The target is a spore-associated protein from Nocardiopsaceae, possibly just one domain of it.

Target sequence: MVTAGLVLSANTAAYGDEAQAVQVCNSESSGETNYEWLESLTIPDGLGTVHLLWDDTTGTNCAMTFGSVSGRTYMDVGLQHTGGDNAVWDHGDFTQYAGPVYLEANFVCVDYTGAVGDRSAIDENRRCGGNPGLE

Starting minibinder: NFNLKMKEKIFEKQKKVIKLLENPENIQRMSAAELQTALRDLKKAIRDIKEYIPPDDKEAKKKLKFRNKIQFKVVARLKELQ

Modelled complex:
Amino acid sequence: MVTAGLVLSANTAAYGDEAQAVQVCNSESSGETNYEWLESLTIPDGLGTVHLLWDDTTGTNCAMTFGSVSGRTYMDVGLQHTGGDNAVWDHGDFTQYAGPVYLEANFVCVDYTGAVGDRSAIDENRRCGGNPGLE
Amino acid sequence: NFNLKMKEKIFEKQKKVIKLLENPENIQRMSAAELQTALRDLKKAIRDIKEYIPPDDKEAKKKLKFRNKIQFKVVARLKELQ
């Protein structure tokens, strides 16, 4: 069941960035992790995508913003507890992506956002169960 | 080299945009164009703190935390105005 669902749901247009986000979130984390992709936000004008991931081992979200641009461009990614004051951010002039950023969020909703150039995307009050759940 | 006069000058430069954005009523009343301009100013404010003030400065950490929180609010409001 997992093989058929996961393989078939590997959307060709989306999974390149998703797979890279999984690889980077896991490789840059301290310790052994198993970050898995949860959801994405499209940044307007085709400028990029923001990805949210979850590692059940540590109860931690990872977020990244991937640019769909040529050349060095401003990018950022932010992740916070909904209603909290502990946002983690990466801001900079990058060629590929901003982040990863990490935030422990067991049973705490998160907000996440990212920008490429002057355009951004955001969603709030996400994944409140602390587990990868259906919305 | 870092000094206290430089830190105070950095914070003074950004005081106007922070005073504007720290009030939730202002964020609610601003147009999308006004919010976009303020967001650019806020991003510059964050960059200036990170670039010129040592990362272990307690006042800078507190101000970055607040500015990072404000950035979320401004971006969320811009989405509502789409």
């Amino acid at each position: 069941m997992v093989t058929a669902g996961l393989v078939l749901s590997a959307n060709t247009a989306a999974y390149g960035d998703e797979a890279q986000a999984v690889q980077v979130c896991n490789s840059e984390s301290s310790g052994e992790t198993n970050y898995e992709w949860l959801e994405s936000l499209t940044i307007p004008d085709g400028l990029g995508t923001v990805h949210l991931l979850w590692d059940d081992t540590t109860g931690t979200n990872c977020a990244m913003t991937f640019g769909s641009v040529s050349g060095r461009t401003y990018m950022d990614v932010g992740l916070q507890h909904t209603g909290g004051d502990n946002a983690v951010w990466d801001h900079g002039d990058f060629t590929q992506y901003a982040g990863p950023v990490y935030l422990e969020a067991n049973f705490v909703c998160v907000d996440y956002t990212g920008a490429v150039g002057d355009r951004s995307a955001i969603d709030e009050n996400r994944r409140c169960g602390g587990n990868p759940g259906l919305e | 080299n870092f000094n206290l006069k430089m830190k105070e000058k950095i914070f003074e430069k950004q005081k106007k945009v922070i005073k504007l954005l720290e009030n939730p009523e202002n964020i609610q009343r601003m147009s999308a164009a006004e919010l976009q301009t303020a967001l650019r100013d806020l991003k510059k404010a964050i960059r200036d703190i990170k670039e010129y003030i040592p990362p272990d400065d307690k006042e800078a950490k507190k101000k970055l935390k607040f500015r990072n929180k404000i950035q979320f609010k401004v971006v969320a409001r811009l989405k509502e105005l789409q």

Every structure here is a computed model, and every binding outcome is a prediction from those models rather than a measurement.

## Mutant 1: K65R/F72D

We begin on the binder's fourth helix. Lys65 forms a salt bridge with the target's Asp85, while Phe72 lies across a patch of target strands that includes Gly78, Leu79, Thr113 and Ile122. For K65R/F72D, the prediction is much looser binding. The model finds no reliable placement for the binder. Putting a charge where the ring sat is probably costly, but we cannot separate the two substitutions.

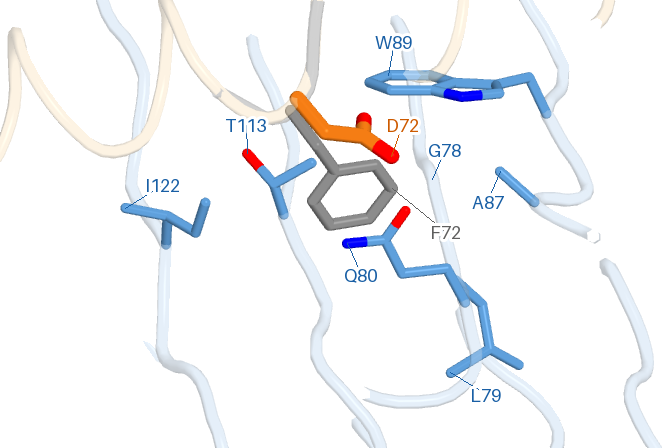
F72D overlaid on the earlier pose near Gly78, Leu79 and Ile122, with the old side chain gray, the new one orange and target residues blue. These views use one predicted model apiece and draw its polar contacts as dashes; the text goes by what most predictions agree on, which may be fewer bonds.

## Mutant 2: K65R/N68R

Now K65R is paired with a substitution at binder Asn68, which rests on the target's Trp89 and hydrogen-bonds to its backbone. According to the structural model, the pair decreases binding. The pose is again uncertain. Arginine may be too long for the space beside Trp89, though either substitution could be responsible.

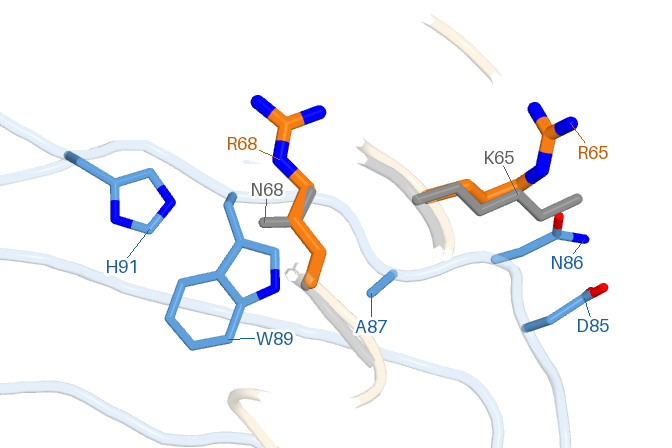
K65R/N68R with the target's Asp85, Asn86, Trp89 and His91.

## Mutant 3: F72N

Here only binder Phe72 changes, trading the ring that covers the target's Gly78 and Ile122 for a neutral amide. Under F72N, interaction with the target is predicted to be strongly disfavoured. No dependable pose emerges. Even without a charge, a small polar side chain seems a poor replacement for that broad, nonpolar face.

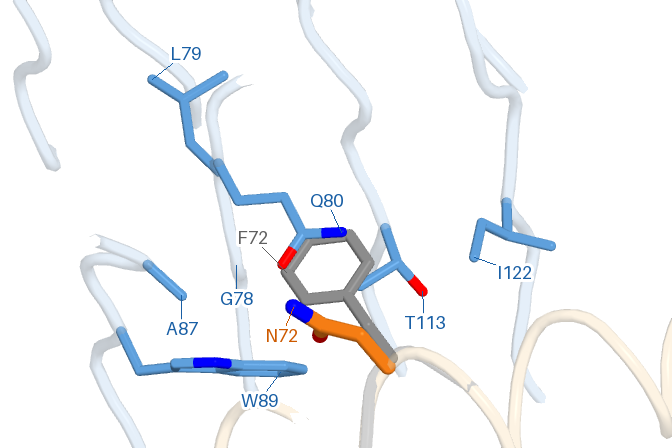
F72N overlaid on the earlier pose, among the target's Gly78, Leu79, Thr113 and Ile122.

## Mutant 4: N68I/F72Y

Binder Asn68, against the target's Trp89, becomes hydrophobic, and Phe72, on the strand patch, gains a hydroxyl. This mutant may well bind far less tightly than the running best, the model suggests. The complex is too uncertain to read contacts from, and this pair alone cannot tell us which substitution matters.

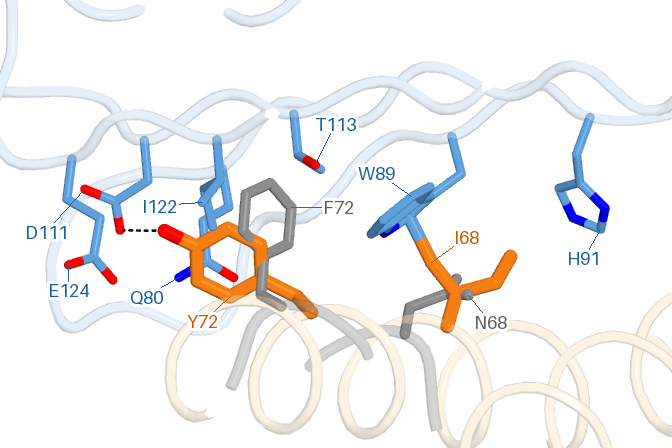
N68I/F72Y with the target's Trp89, Asp111, Thr113 and Ile122.

## Mutant 5: Q36H

Let's move to the binder's third helix, where Gln36 only grazes the target's Asp118. With Q36H, the binder is predicted to hold the target about as well as the running best does. The histidine makes no lasting contact, so this position probably contributes little. We keep glutamine.

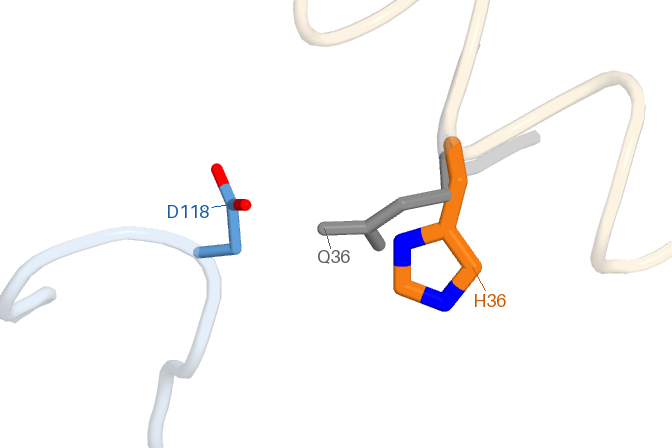
Q36H beside the target's Asp118.

## Mutant 6: F72Y

This time tyrosine alone replaces binder Phe72, whose target neighbours include Gln80, Asp111 and Ile122. In the structural model, F72Y sharply decreases binding. The binder has no well-defined pose. Perhaps the site has no room for the hydroxyl, or cannot repay the cost of stripping water from it. This substitution could account for the N68I/F72Y result by itself.

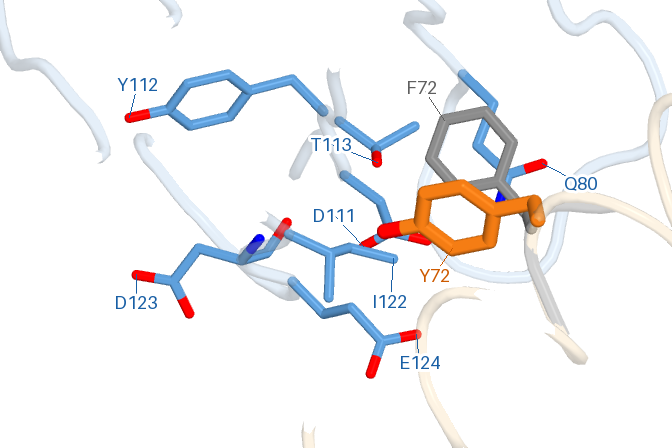
F72Y overlaid on the earlier pose, near the target's Gln80, Asp111 and Ile122.

## Mutant 7: Q36R

Binder Gln36, just brushing the target's Asp118, now becomes a positively charged arginine. Under Q36R, the predicted interaction is essentially unaffected. You might expect a salt bridge, but no steady contact forms. At an exposed edge, a flexible side chain may be just as comfortable in water. The starting design remains the running best.

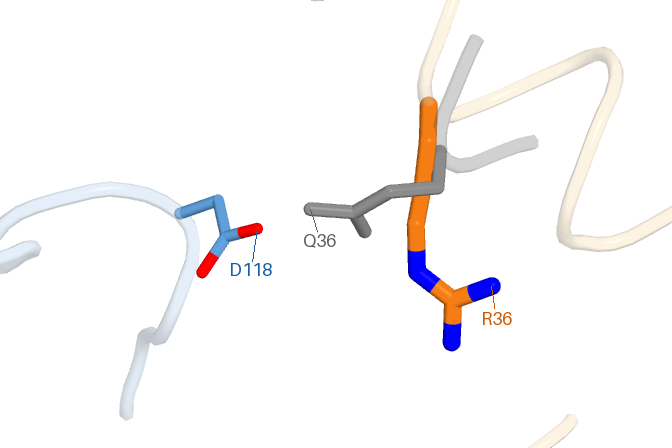
Q36R beside the target's Asp118.

## Mutant 8: N68D/Q71N

Binder Asn68 and Gln71 both lean on the target's Trp89. Asn68 also hydrogen-bonds to its backbone, and Gln71 to the target's Asp76 and His91. By the model's estimate, N68D/Q71N may well bind more tightly than the running best, so we carry both forward.

Both new residues still touch Trp89. The original hydrogen bonds disappear, but Asp68 forms one with His91. Elsewhere on the binder, Lys50 gains hydrogen bonds to His91, Arg47 settles against the target's Tyr74, and Lys65 loses its packing on Asp85. The gain may come from this rearrangement around His91, though neither substitution can claim it individually.

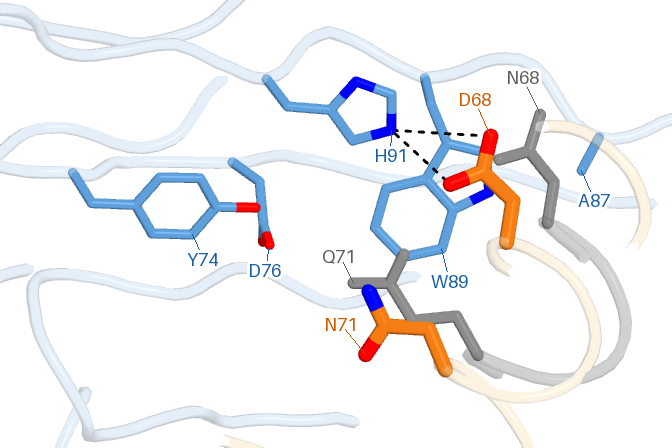
N68D/Q71N with the target's Tyr74, Asp76, Trp89 and His91.

## Mutant 9: Q36R/R47F

On this new background, we combine arginine at the peripheral position 36 with phenylalanine at binder Arg47, which lies against the target's Tyr74 and forms a salt bridge with Asp93. The prediction for Q36R/R47F is much looser binding. The model cannot place the binder convincingly. Since Q36R made little difference earlier, suspicion falls on R47F, which removes a long, charged side chain.

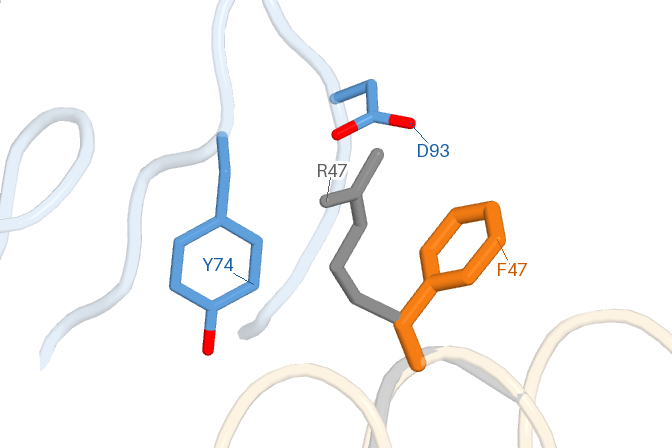
R47F overlaid on the earlier pose, with the target's Tyr74 and Asp93.

## Mutant 10: F72R

Binder Phe72 still covers the target's Gly78, Leu79 and Ile122, with Asp111 alongside, and now it becomes arginine. According to the model, F72R greatly decreases binding. We get no trustworthy pose. A nearby acid apparently does not make up for placing a charge on this packing surface.

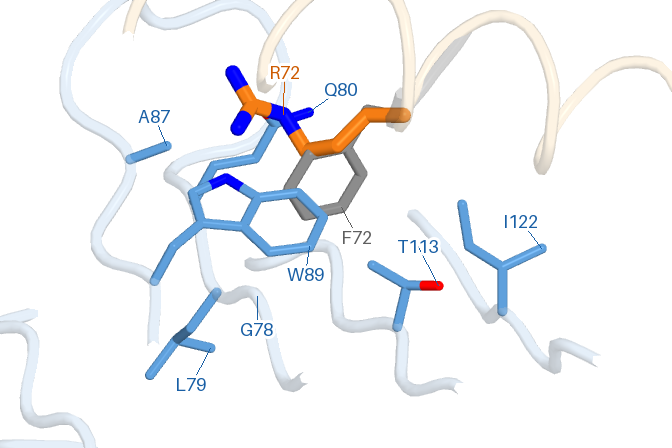
F72R overlaid on the earlier pose, among the target's Gly78, Leu79, Thr113 and Ile122.

## Mutant 11: F72H

Histidine offers another flat ring in place of binder Phe72, against the target's Thr113 and Ile122. Under F72H, the modelled interaction is heavily disfavoured. The binding arrangement is unresolved. Histidine is smaller and more polar, which suggests that aromatic character alone is insufficient here.

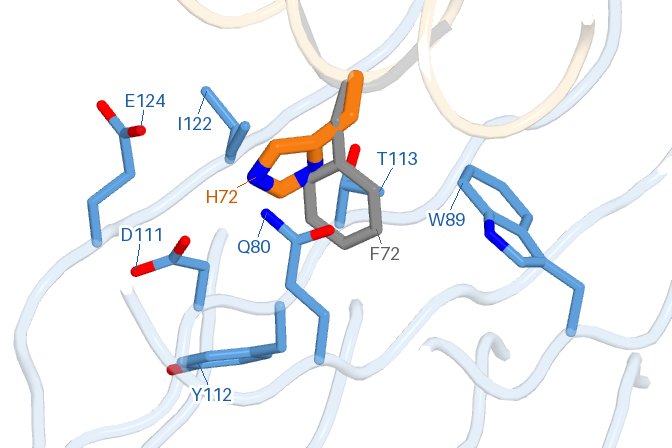
F72H overlaid on the earlier pose, near the target's Gln80, Thr113 and Ile122.

## Mutant 12: A76R

One helical turn along, binder Ala76 lightly touches the target's Ile122 and Glu124. Taken alone, A76R is expected to bind less tightly than the running best. Yet the arginine packs against Glu124 and forms a salt bridge with it. These contacts don't explain the loss, and they remind us that an added salt bridge need not improve a design.

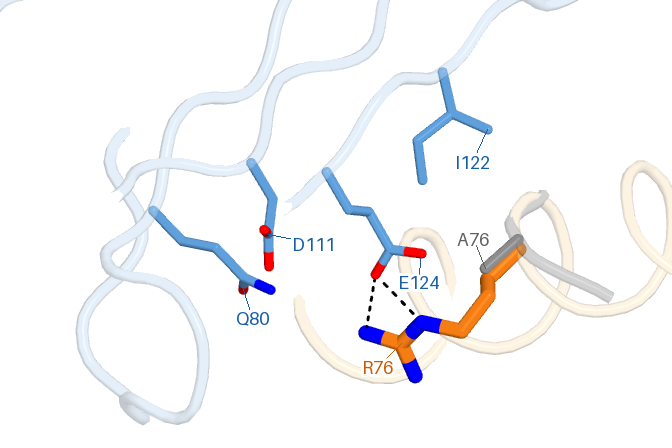
A76R with the target's Gln80, Asp111, Ile122 and Glu124.

## Mutant 13: A76G

Now we remove the methyl group of binder Ala76, at the fringe of the target's Ile122 and Glu124. For A76G, predicted binding is about the same as for the running best. Glycine keeps the same glancing contacts, so the methyl probably adds little. Alanine stays.

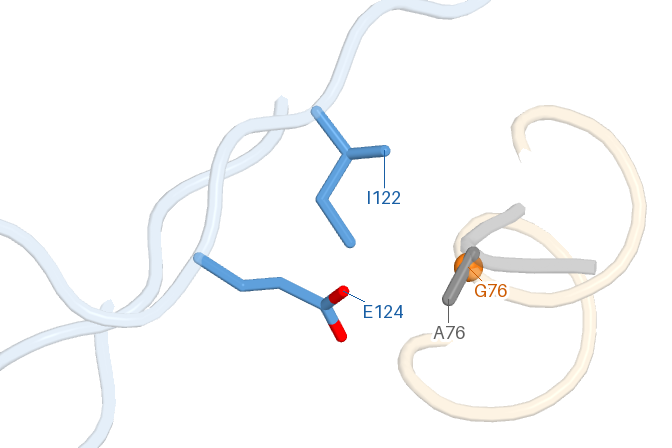
A76G beside the target's Ile122 and Glu124.

## Mutant 14: D68I

Binder Asp68 rests on the target's Trp89 and hydrogen-bonds to His91. According to the structural model, D68I greatly increases binding, and this becomes the running best.

Ile68 keeps the Trp89 contact but gives up the hydrogen bond. Binder Lys50 also loses its hydrogen bonds to His91, and Ile46 moves off that residue. Meanwhile, binder Arg47 packs against His91, Lys65 returns to Asp85, and Val75 reaches the target's Ala121. A nonpolar side chain probably suits the tryptophan ring better than a carboxylate does. Notice that we saw Ile68 earlier, where the accompanying F72Y could have hidden any benefit.

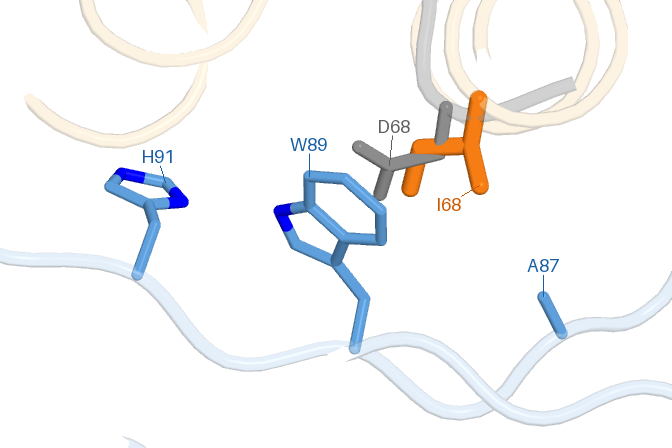
D68I with the target's Ala87, Trp89 and His91.

## Mutant 15: K43T/F72N

Binder Lys43 lies along the target's Tyr74 and pairs with Asp76, while Phe72 occupies its strand patch. Under K43T/F72N, the computed interaction is strongly disfavoured. No credible pose is found. Threonine cannot make that salt bridge, but F72N was already very damaging alone, so we learn little about position 43.

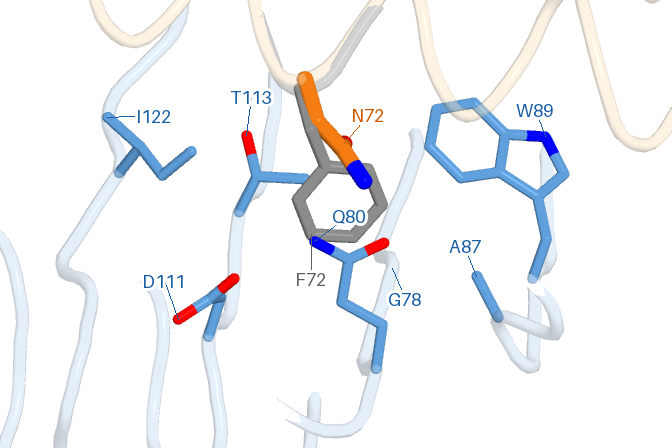
F72N overlaid on the earlier pose, among the target's Gly78, Gln80, Thr113 and Ile122.

## Mutant 16: R47N

In the running best, binder Arg47 packs against the target's Tyr74 and His91. Taken alone, R47N may well bind far less tightly, the model indicates.

Asn47 touches His91 and hydrogen-bonds to it, but no longer reaches Tyr74. Binder Gln36 gains a hydrogen bond to the backbone of Asp118, while binder Phe72 and Ala76 lose contact with the target's Ala87 and Ile122, respectively. Together with R47F, this suggests that the site favours arginine's combination of reach and charge.

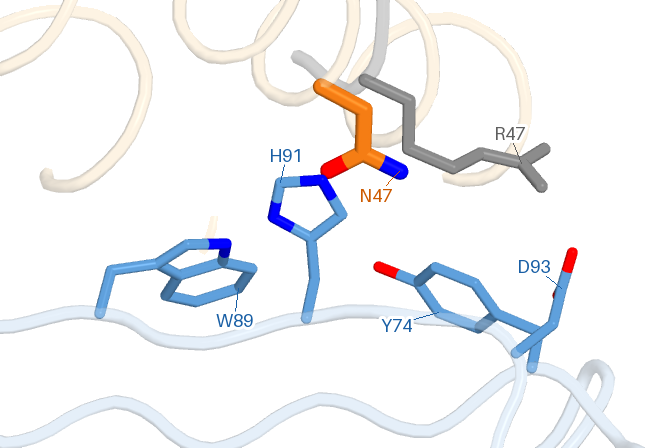
R47N with the target's Tyr74, Trp89, His91 and Asp93.

## Mutant 17: I46L

Binder Ile46 now sits against the target's Trp89, and leucine keeps its size while moving the branch point. For I46L, the prediction is much looser binding.

Leu46 still touches Trp89, binder Lys50 gains packing and a backbone hydrogen bond there, and Ile68 reaches Ala87. However, binder Arg47 leaves Tyr74, Lys65 leaves Asp85, and Asn71 leaves Trp89. The altered shape may shift how both helices sit on the target.

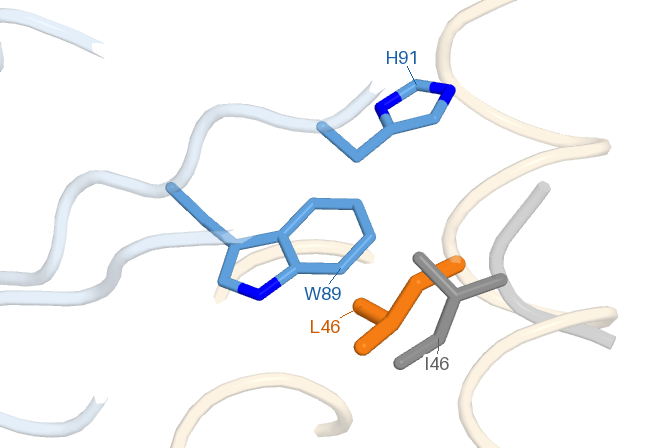
I46L with the target's Trp89 and His91.

## What this target wants

The best design overall is mutant 14, which differs from the start by N68I/Q71N. It is predicted to bind far better, with a confidently modelled interface.

Final sequence: NFNLKMKEKIFEKQKKVIKLLENPENIQRMSAAELQTALRDLKKAIRDIKEYIPPDDKEAKKKLKFRIKINFKVVARLKELQ

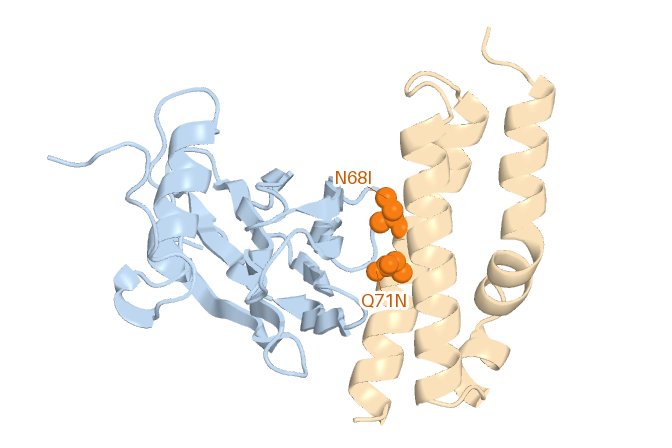
The final complex, with the target pale blue, the binder pale orange and side chains that differ from the start as orange spheres.

Above all, the predictions favour phenylalanine at binder position 72, covering the target's strands around Gly78, Thr113 and Ile122. Every replacement tried was charged or more polar, and all fared far worse, even tyrosine.

Around the target's Trp89, they favour isoleucine at binder positions 46 and 68, where shape seems to matter as well as hydrophobicity. Asn71 also packs there, though its own contribution was never isolated. Binder position 47 prefers arginine, spanning the target's Tyr74 and His91.

In the final model, binder Arg40, Lys43 and Lys79 form salt bridges with the target's Asp118, Asp76 and Asp123, respectively. Binder Lys50 rests on His91, Lys65 meets the Asp85–Asn86 loop, and Val75 covers Ser120 through Ile122. None of these was tested alone.

At the edges, binder position 36 tolerates the substitutions tried, and position 76 is best kept small. The predictions argue against adding polarity at 72, shortening Arg47, changing the branching at 46, or trading well-fitted packing for extra polar contacts.